Editing a nanobody against a Capnocytophaga immunity protein

The target is immunity protein 8 of a polymorphic toxin system, from Capnocytophaga.

Target sequence: MKELLFEEDKEYVAIVEASKCRTYIGFIEALNEAFFIHTGQEPHINDTMWYIFSSDVGHRKIKMLFMRSGALKKLPIYDEIIADLIQWKRYWESENAKNQLEWEFC

Starting nanobody, numbered sequentially along the chain: QVQLQESGGGLVQAGGSLRLSCVASGRLDSDYPMVWFRQAPGKERKFVAAIGRTRIIYAESVKGRFTISRDNAKNTVHLQMNSLKPEDTAVYYCHSPNFYTAEYYWGKGTQVTVSS

Co-folded model of the target and the binder:
Amino acid sequence: MKELLFEEDKEYVAIVEASKCRTYIGFIEALNEAFFIHTGQEPHINDTMWYIFSSDVGHRKIKMLFMRSGALKKLPIYDEIIADLIQWKRYWESENAKNQLEWEFC
Amino acid sequence: QVQLQESGGGLVQAGGSLRLSCVASGRLDSDYPMVWFRQAPGKERKFVAAIGRTRIIYAESVKGRFTISRDNAKNTVHLQMNSLKPEDTAVYYCHSPNFYTAEYYWGKGTQVTVSS
Repeated sequence: MKELLFEEDKEYVAIVEASKCRTYIGFIEALNEAFFIHTGQEPHINDTMWYIFSSDVGHRKIKMLFMRSGALKKLPIYDEIIADLIQWKRYWESENAKNQLEWEFC
Repeated sequence: QVQLQESGGGLVQAGGSLRLSCVASGRLDSDYPMVWFRQAPGKERKFVAAIGRTRIIYAESVKGRFTISRDNAKNTVHLQMNSLKPEDTAVYYCHSPNFYTAEYYWGKGTQVTVSS
């Protein structure tokens, strides 16, 4: 019963608008929009990521689809975003064997 | 570099209360989440409660019984556990994930045992 707070089999798919990812704050805002996060405070990545990995999203399997990402791939911030995604994947997947964080740039 | 140390565990009868503390040896910024997890013998580690910059989150199994709070002046996070049940028996770990710096710290844990 308590373990049913997380959906373990179905993937949560979030559509991230990559055209907004020109700055790190823009990246945070794009994630907040994709996951319907409204904190009432200045954007901060720790708030965003804890929301995504919490029972509020409630899924063990999470996939981010970065739409319209061609321009993003040419920006220096792209390497920062990839590094963050890799470390967040390692964190999330180490917390439970059913946890999964994936992404695609479309 | 941050080290986390839990305290306040022990043996208590069902219906009783305990207050856990987690003290950070390095910088503890109120902008970063502090999390309690617990692990019962033979089971996977499970989320209990978190306190971050903008909100507090509880696992459904502890909501209304446990309260997380933070004392930034003392670099300390507390977990007040009321109405304890035998199923709350576990090692309780504090955890400090910083998703910006990629620094993920764990304490060594404190045992909580709730007898019938």

All structures and binding effects here are computed, not measured.

Q: How does p.Asn98Thr, in the binder's CDR3 loop, affect recognition of the target?

A: Predicted recognition suffers badly, so the starting design remains the running best. Binder Asn98 only grazes target Asn46, yet with threonine the candidate has no reliable bound position. That faint contact does not explain the loss; asparagine may help shape the loop.

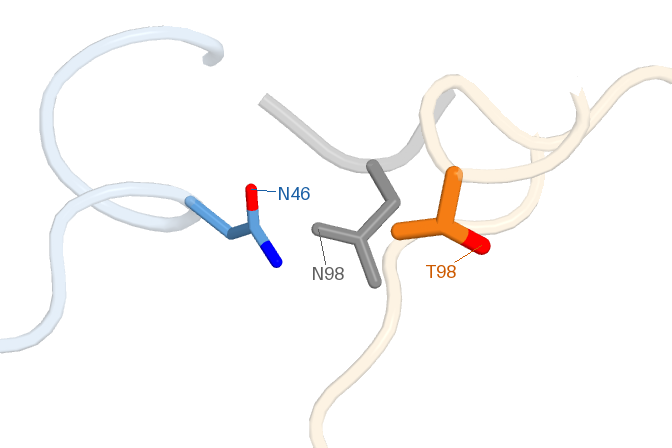
The p.Asn98Thr candidate is overlaid on the earlier pose, with the old side chain gray, the new one orange and target Asn46 blue. The close-ups each come from a single predicted structure, whose polar contacts are dashed; the text follows the consensus of the predictions, so the two can differ.

Q: Should p.Ala102His, in CDR3, go into affinity maturation?

A: Yes, it is predicted to boost binding and joins the running best. Alanine rests against target Gln87, while histidine also reaches Trp88 and hydrogen-bonds to Asp84. The larger, polar ring seems to outweigh the contacts lost between binder Lys46 and target Glu3, and between binder Pro97 and target Tyr91.

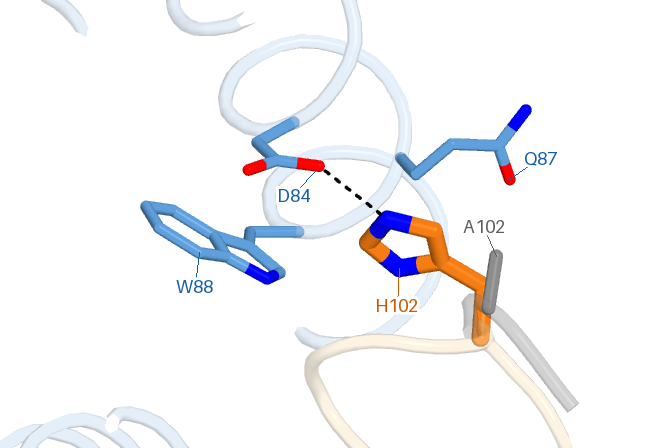
The p.Ala102His edit is shown with target Asp84, Gln87 and Trp88.

Q: Is the p.His102Gly candidate worse at binding than the running best?

A: Yes, it is predicted to be worse, so His102 stays. Glycine gives up the ring's packing and its bond to target Asp84. Target Gln87 gains hydrogen bonds from binder Gly102, Phe99 and Tyr104, but these apparently cannot compensate.

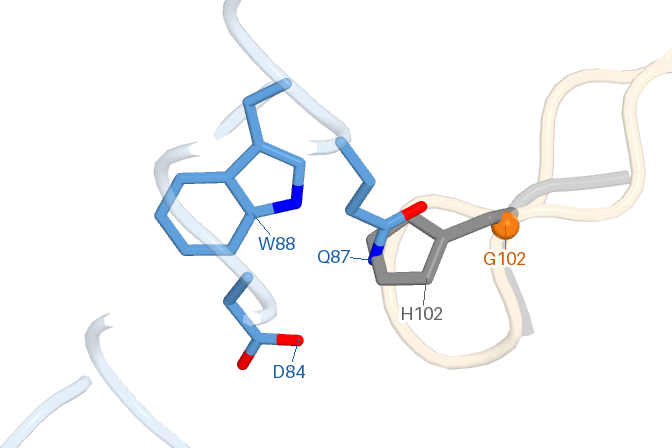
Target Asp84, Gln87 and Trp88 appear beside p.His102Gly.

Q: Does p.Thr54Tyr, in CDR2, leave binding better or worse?

A: Neither; predicted binding is about equal, and Thr54 stays. Threonine touches target Gln41 and hydrogen-bonds to Asp47, whereas tyrosine simply lies against both. With a new backbone hydrogen bond from binder Tyr100 to target Asn46, this looks like an even trade.

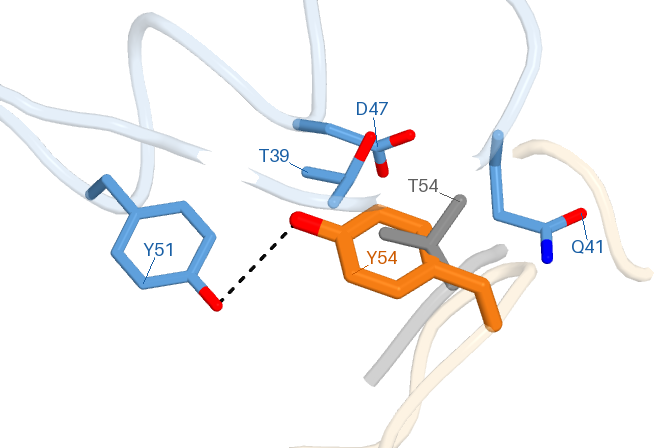
The p.Thr54Tyr edit is shown with target Thr39, Gln41, Asp47 and Tyr51.

Q: With p.Tyr32Ile/p.Asn98Ile, in CDR1 and CDR3, does the binder become less sticky?

A: Yes, it is predicted to be far less sticky, and both edits are dropped. Both original residues only brush target Asn46, but without them no convincing complex emerges. Neither edit can be blamed alone, though the earlier threonine result casts suspicion on losing Asn98.

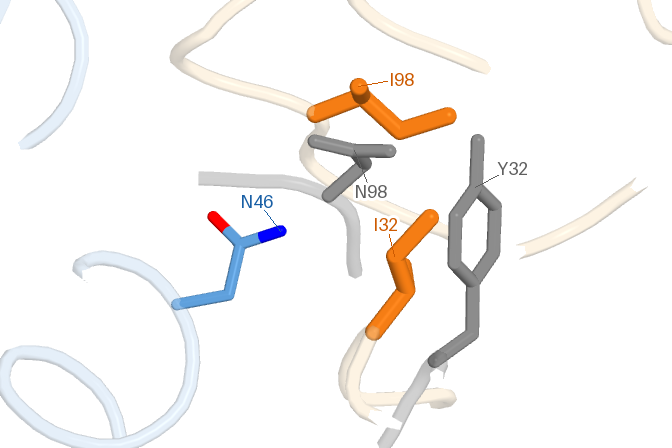
Target Asn46 appears beside p.Tyr32Ile/p.Asn98Ile.

Q: Does p.Tyr100Asp, in CDR3, hold the target more firmly than the running best does?

A: No, the modelled hold is about as firm, and Tyr100 stays. Tyrosine lies against target Tyr24 and Ile45. Aspartate keeps the Ile45 contact and adds a backbone hydrogen bond to target Asn46, while binder Phe37 loses touch with target Trp50. An aromatic ring seems dispensable at position 100.

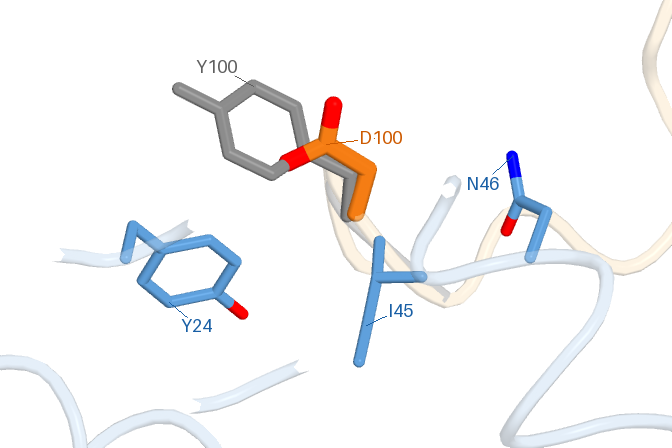
The p.Tyr100Asp edit is shown with target Tyr24, Ile45 and Asn46.

Q: What does p.Pro33Gly, in CDR1, do to recognition?

A: Predicted recognition is essentially the same, and Pro33 stays. Proline sits against target Asn46 and Trp50, whereas glycine only skims Trp50, which also loses its contact with binder Phe37. These contacts probably contribute little.

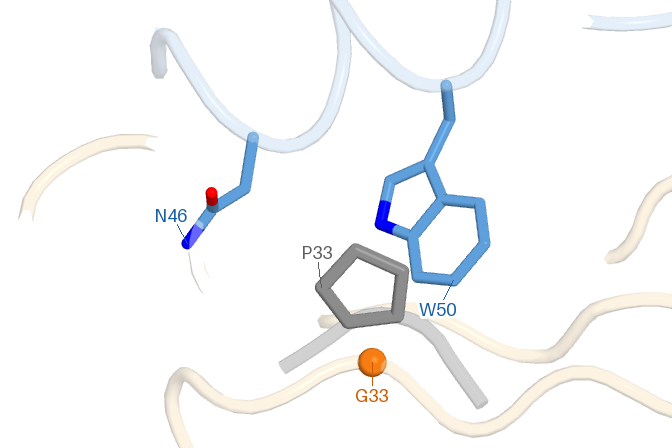
Target Asn46 and Trp50 appear beside p.Pro33Gly.

Q: Should the CDR3 pair p.Asn98Thr/p.Tyr100Trp be carried forward?

A: No, it is predicted to undermine binding severely. The running best meets target Tyr24 and Ile45 through Tyr100, but this candidate has no dependable placement to compare. Since p.Asn98Thr alone does similar damage, it is the likely cause, and we learn little about tryptophan.

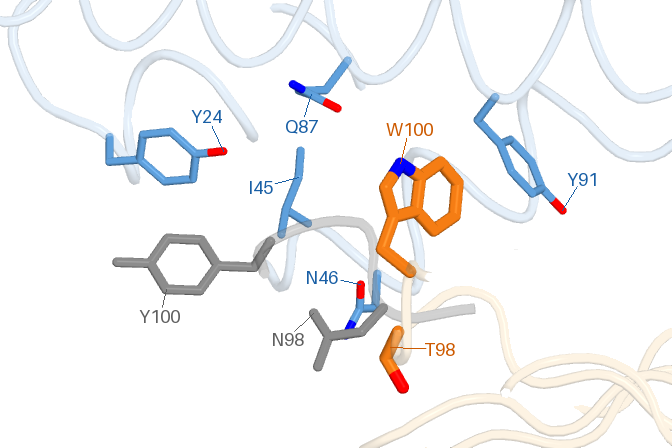
The p.Asn98Thr/p.Tyr100Trp candidate is overlaid on the earlier pose, with target Tyr24, Ile45, Asn46, Gln87 and Tyr91.

Q: Does p.Tyr104Gly, in CDR3, bind worse than the running best?

A: Yes, far worse in the prediction, so Tyr104 stays. Its ring leans on target Tyr91, and with glycine the binder's placement becomes uncertain. Removing the side chain takes away aromatic packing and may also loosen the loop.

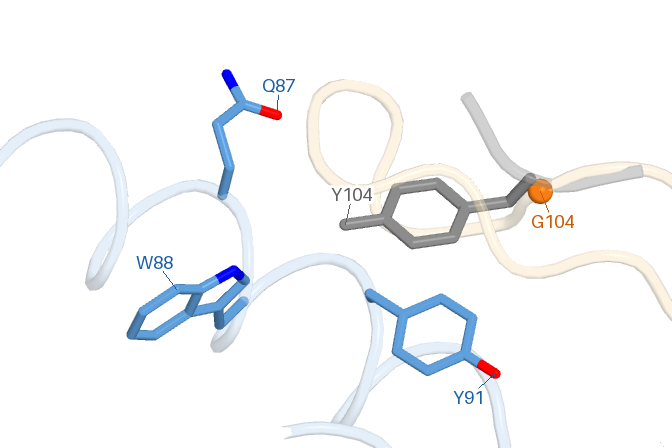
The p.Tyr104Gly candidate is overlaid on the earlier pose, with target Gln87, Trp88 and Tyr91.

Q: Is binding better or worse with p.Asn98Leu/p.Tyr104Trp?

A: Predicted binding is much worse, and neither edit is kept. Leucine grazes target Asn46 as asparagine does, and tryptophan still meets target Tyr91. Binder Pro97 gains contact with Tyr91, but binder Phe37, Arg53 and His102 lose their packing against target Trp50, His44 and Trp88, respectively. Together the edits seem to disturb the wider fit.

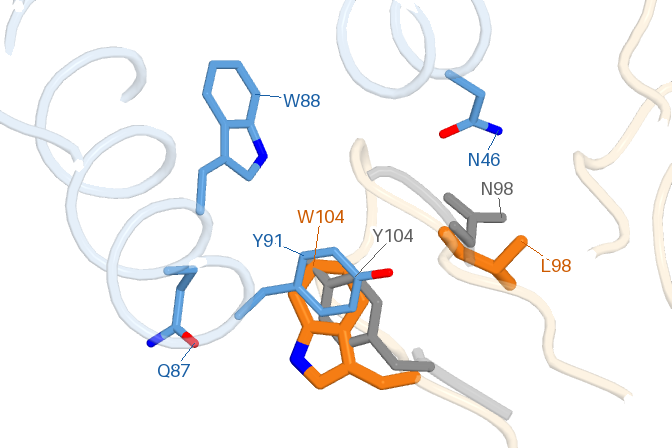
Target Asn46, Gln87, Trp88 and Tyr91 appear beside p.Asn98Leu/p.Tyr104Trp.

Q: Does p.Ile57Lys, in CDR2, make the binder less sticky?

A: No, it is predicted to be stickier, and Lys57 joins His102 in the running best. Isoleucine hardly reaches target Trp50 and Ser54. Lysine hydrogen-bonds to target Ser55 and forms a salt bridge with Asp56, so a long, positive side chain appears to suit this polar, acidic loop.

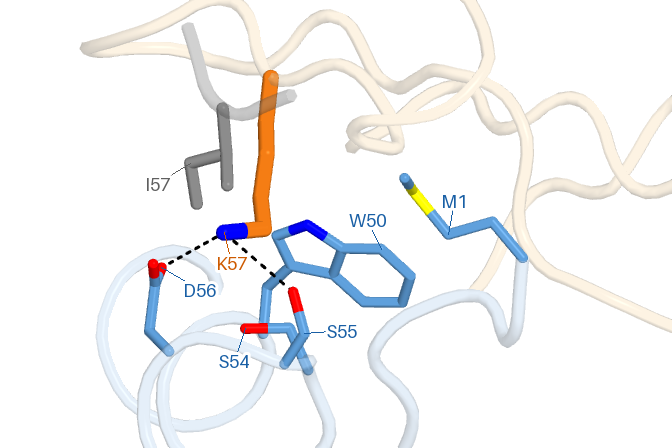
The p.Ile57Lys edit is shown with target Trp50, Ser54, Ser55 and Asp56.

Q: Is the target bound more firmly with p.His95Phe, in CDR3?

A: No, the computed hold is far weaker, so His95 stays. Histidine both touches target Tyr91 and hydrogen-bonds to it. Phenylalanine keeps the packing but has no ring nitrogen to make that bond, which probably accounts for the loss.

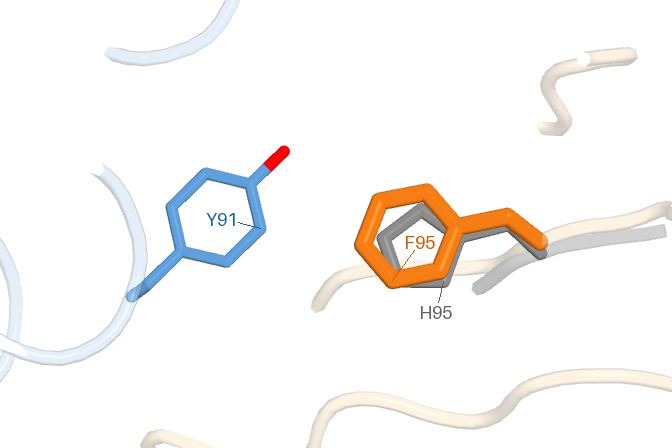
Target Tyr91 appears beside p.His95Phe.

Q: How does recognition respond to p.Tyr104Phe?

A: Predicted recognition suffers, and Tyr104 stays. Either ring rests on target Tyr91, so the contacts do not explain the difference. Phenylalanine lacks only the hydroxyl, which suggests that this group has a role.

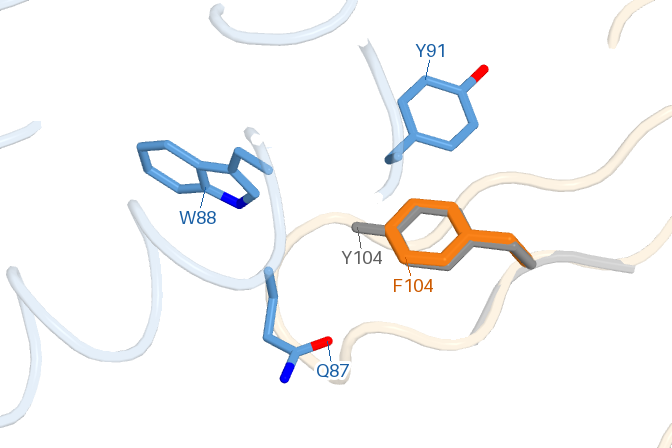
The p.Tyr104Phe edit is shown with target Gln87, Trp88 and Tyr91.

Q: With Lys57 now in the binder, should p.His102Gly go forward?

A: No, it is again predicted to weaken binding. Histidine's contacts with target Asp84 and Trp88 vanish, and glycine only brushes Gln87. Binder Arg38 gains a salt bridge to target Glu3, and binder Phe99 and Tyr104 gain hydrogen bonds to Gln87, but these seem a poor substitute.

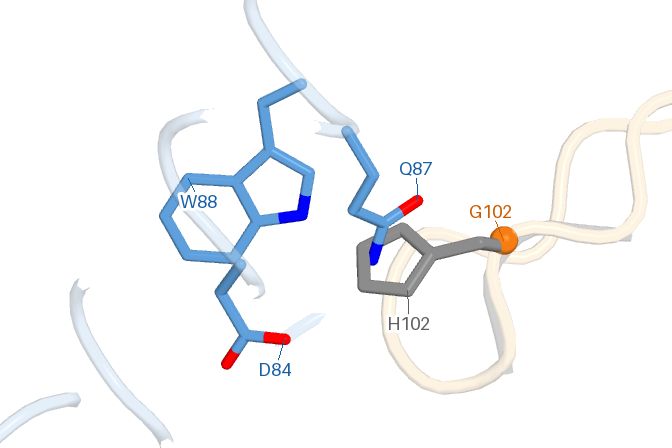
Target Asp84, Gln87 and Trp88 are drawn with p.His102Gly.

Q: Is p.Tyr104Trp on its own worse at binding than the running best?

A: Yes, it is predicted to be worse and is dropped. Tryptophan lies against target Tyr91 as tyrosine does, leaving no obvious explanation. With phenylalanine also falling short, the site may prefer tyrosine's particular size and polarity.

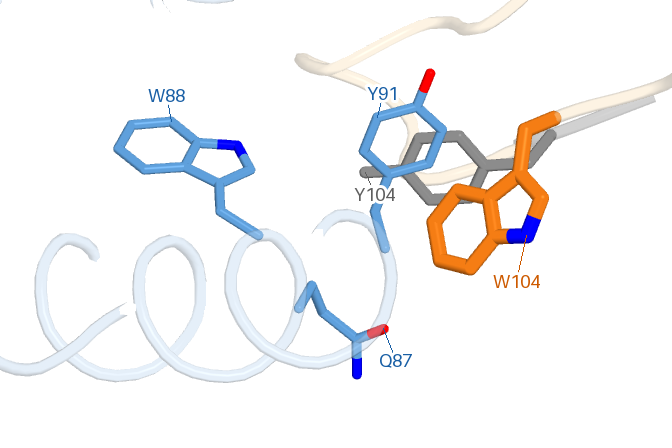
The p.Tyr104Trp edit is shown with target Gln87, Trp88 and Tyr91.

Q: Does p.Asn98His leave the nanobody binding better or worse?

A: Much worse in the prediction, so Asn98 stays. Histidine, like asparagine, scarcely meets target Asn46, but the binder shifts and its Phe99 loses packing against target Trp88. This fits the idea that Asn98 positions its neighbours in the loop.

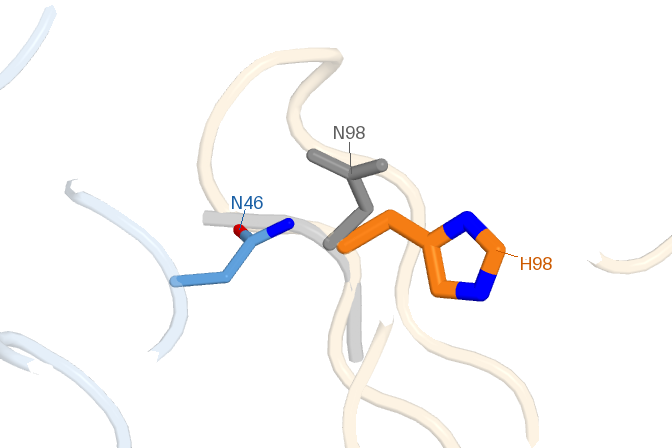
Target Asn46 appears beside p.Asn98His.

Q: With p.Pro97Met/p.Tyr100Leu, both in CDR3, does the binder become less sticky?

A: No, it is predicted to be stickier, and both edits enter the running best. Proline only skims target Asn46 and Tyr91, whereas the longer, flexible methionine settles against Tyr91. Leucine preserves tyrosine's contacts with target Tyr24 and Ile45. Binder Asp31 gains a backbone hydrogen bond to target Asn46, while binder Glu44 loses its bond to target Asn96. Closer hydrophobic packing may explain the gain, but neither edit is tested alone.

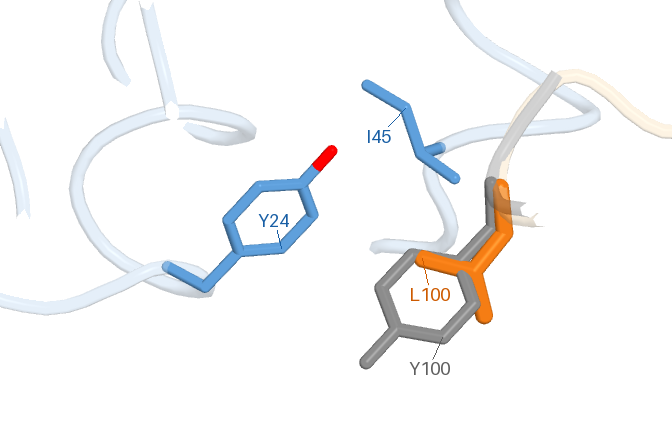
The p.Tyr100Leu edit is shown with target Tyr24 and Ile45.

Q: Does p.Arg55Phe, in CDR2, hold the target more firmly?

A: No, the modelled hold is weaker, and Arg55 stays. Arginine lies along target Trp50 and Tyr51 and forms a salt bridge with Asp56. Phenylalanine touches target Asp47 and Trp50 but has no charge to offer. Binder Val35 gains contact with Trp50, while binder Lys57 loses its bond to target Ser55. The lost polar interactions probably matter most.

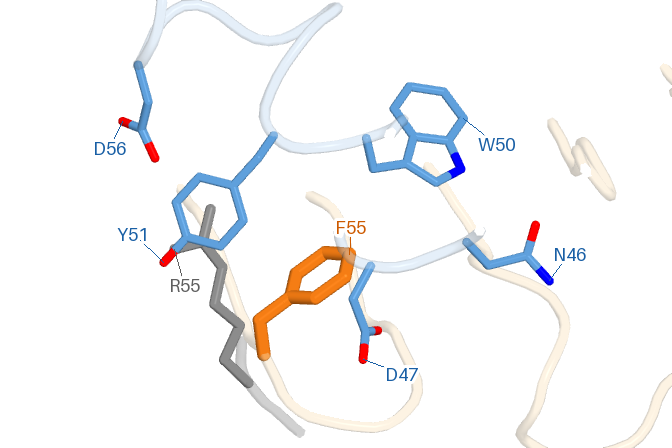
Target Asp47, Trp50, Tyr51 and Asp56 appear beside p.Arg55Phe.

The best design overall carries p.Ile57Lys/p.Pro97Met/p.Tyr100Leu/p.Ala102His. It is predicted to bind far better than the starting nanobody, with moderate confidence in the modelled interface.

Final sequence: QVQLQESGGGLVQAGGSLRLSCVASGRLDSDYPMVWFRQAPGKERKFVAAIGRTRIKYAESVKGRFTISRDNAKNTVHLQMNSLKPEDTAVYYCHSMNFLTHEYYWGKGTQVTVSS

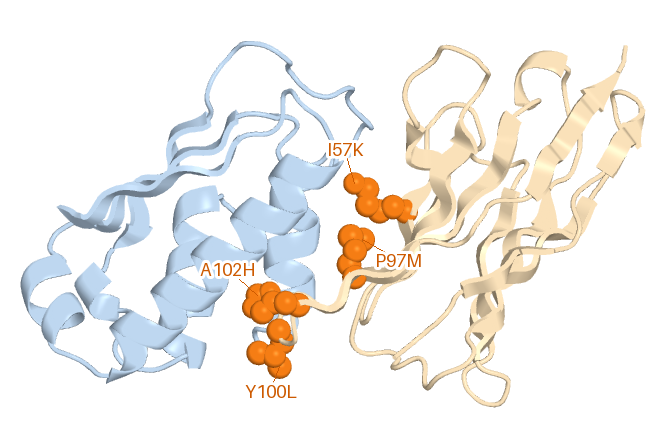
The whole final complex shows the target in pale blue and the binder in pale orange, with side chains that differ from the start as orange spheres.

So what does this target want? Against its helices, the predictions favor a CDR3 that combines packing with hydrogen bonds. Binder His102 reaches target Asp84, Gln87 and Trp88, while binder His95 and Tyr104 engage target Tyr91. Binder Phe99, never edited, nestles among target Met49, Trp50, Phe53, Trp88 and Tyr91. Binder Met97 and Leu100 are favored as a hydrophobic pair. In CDR2, the predictions favor positive side chains, Arg55 and Lys57, facing target Asp56.

They also favor keeping binder Asn98, which hydrogen-bonds to target Asn46 in the final model: every candidate that replaces it fares far worse. Binder positions 33, 54 and 100 look more forgiving. The edits to avoid, by these predictions, are glycine at 102, phenylalanine at 55 or 95, and replacements for Tyr104, even aromatic ones.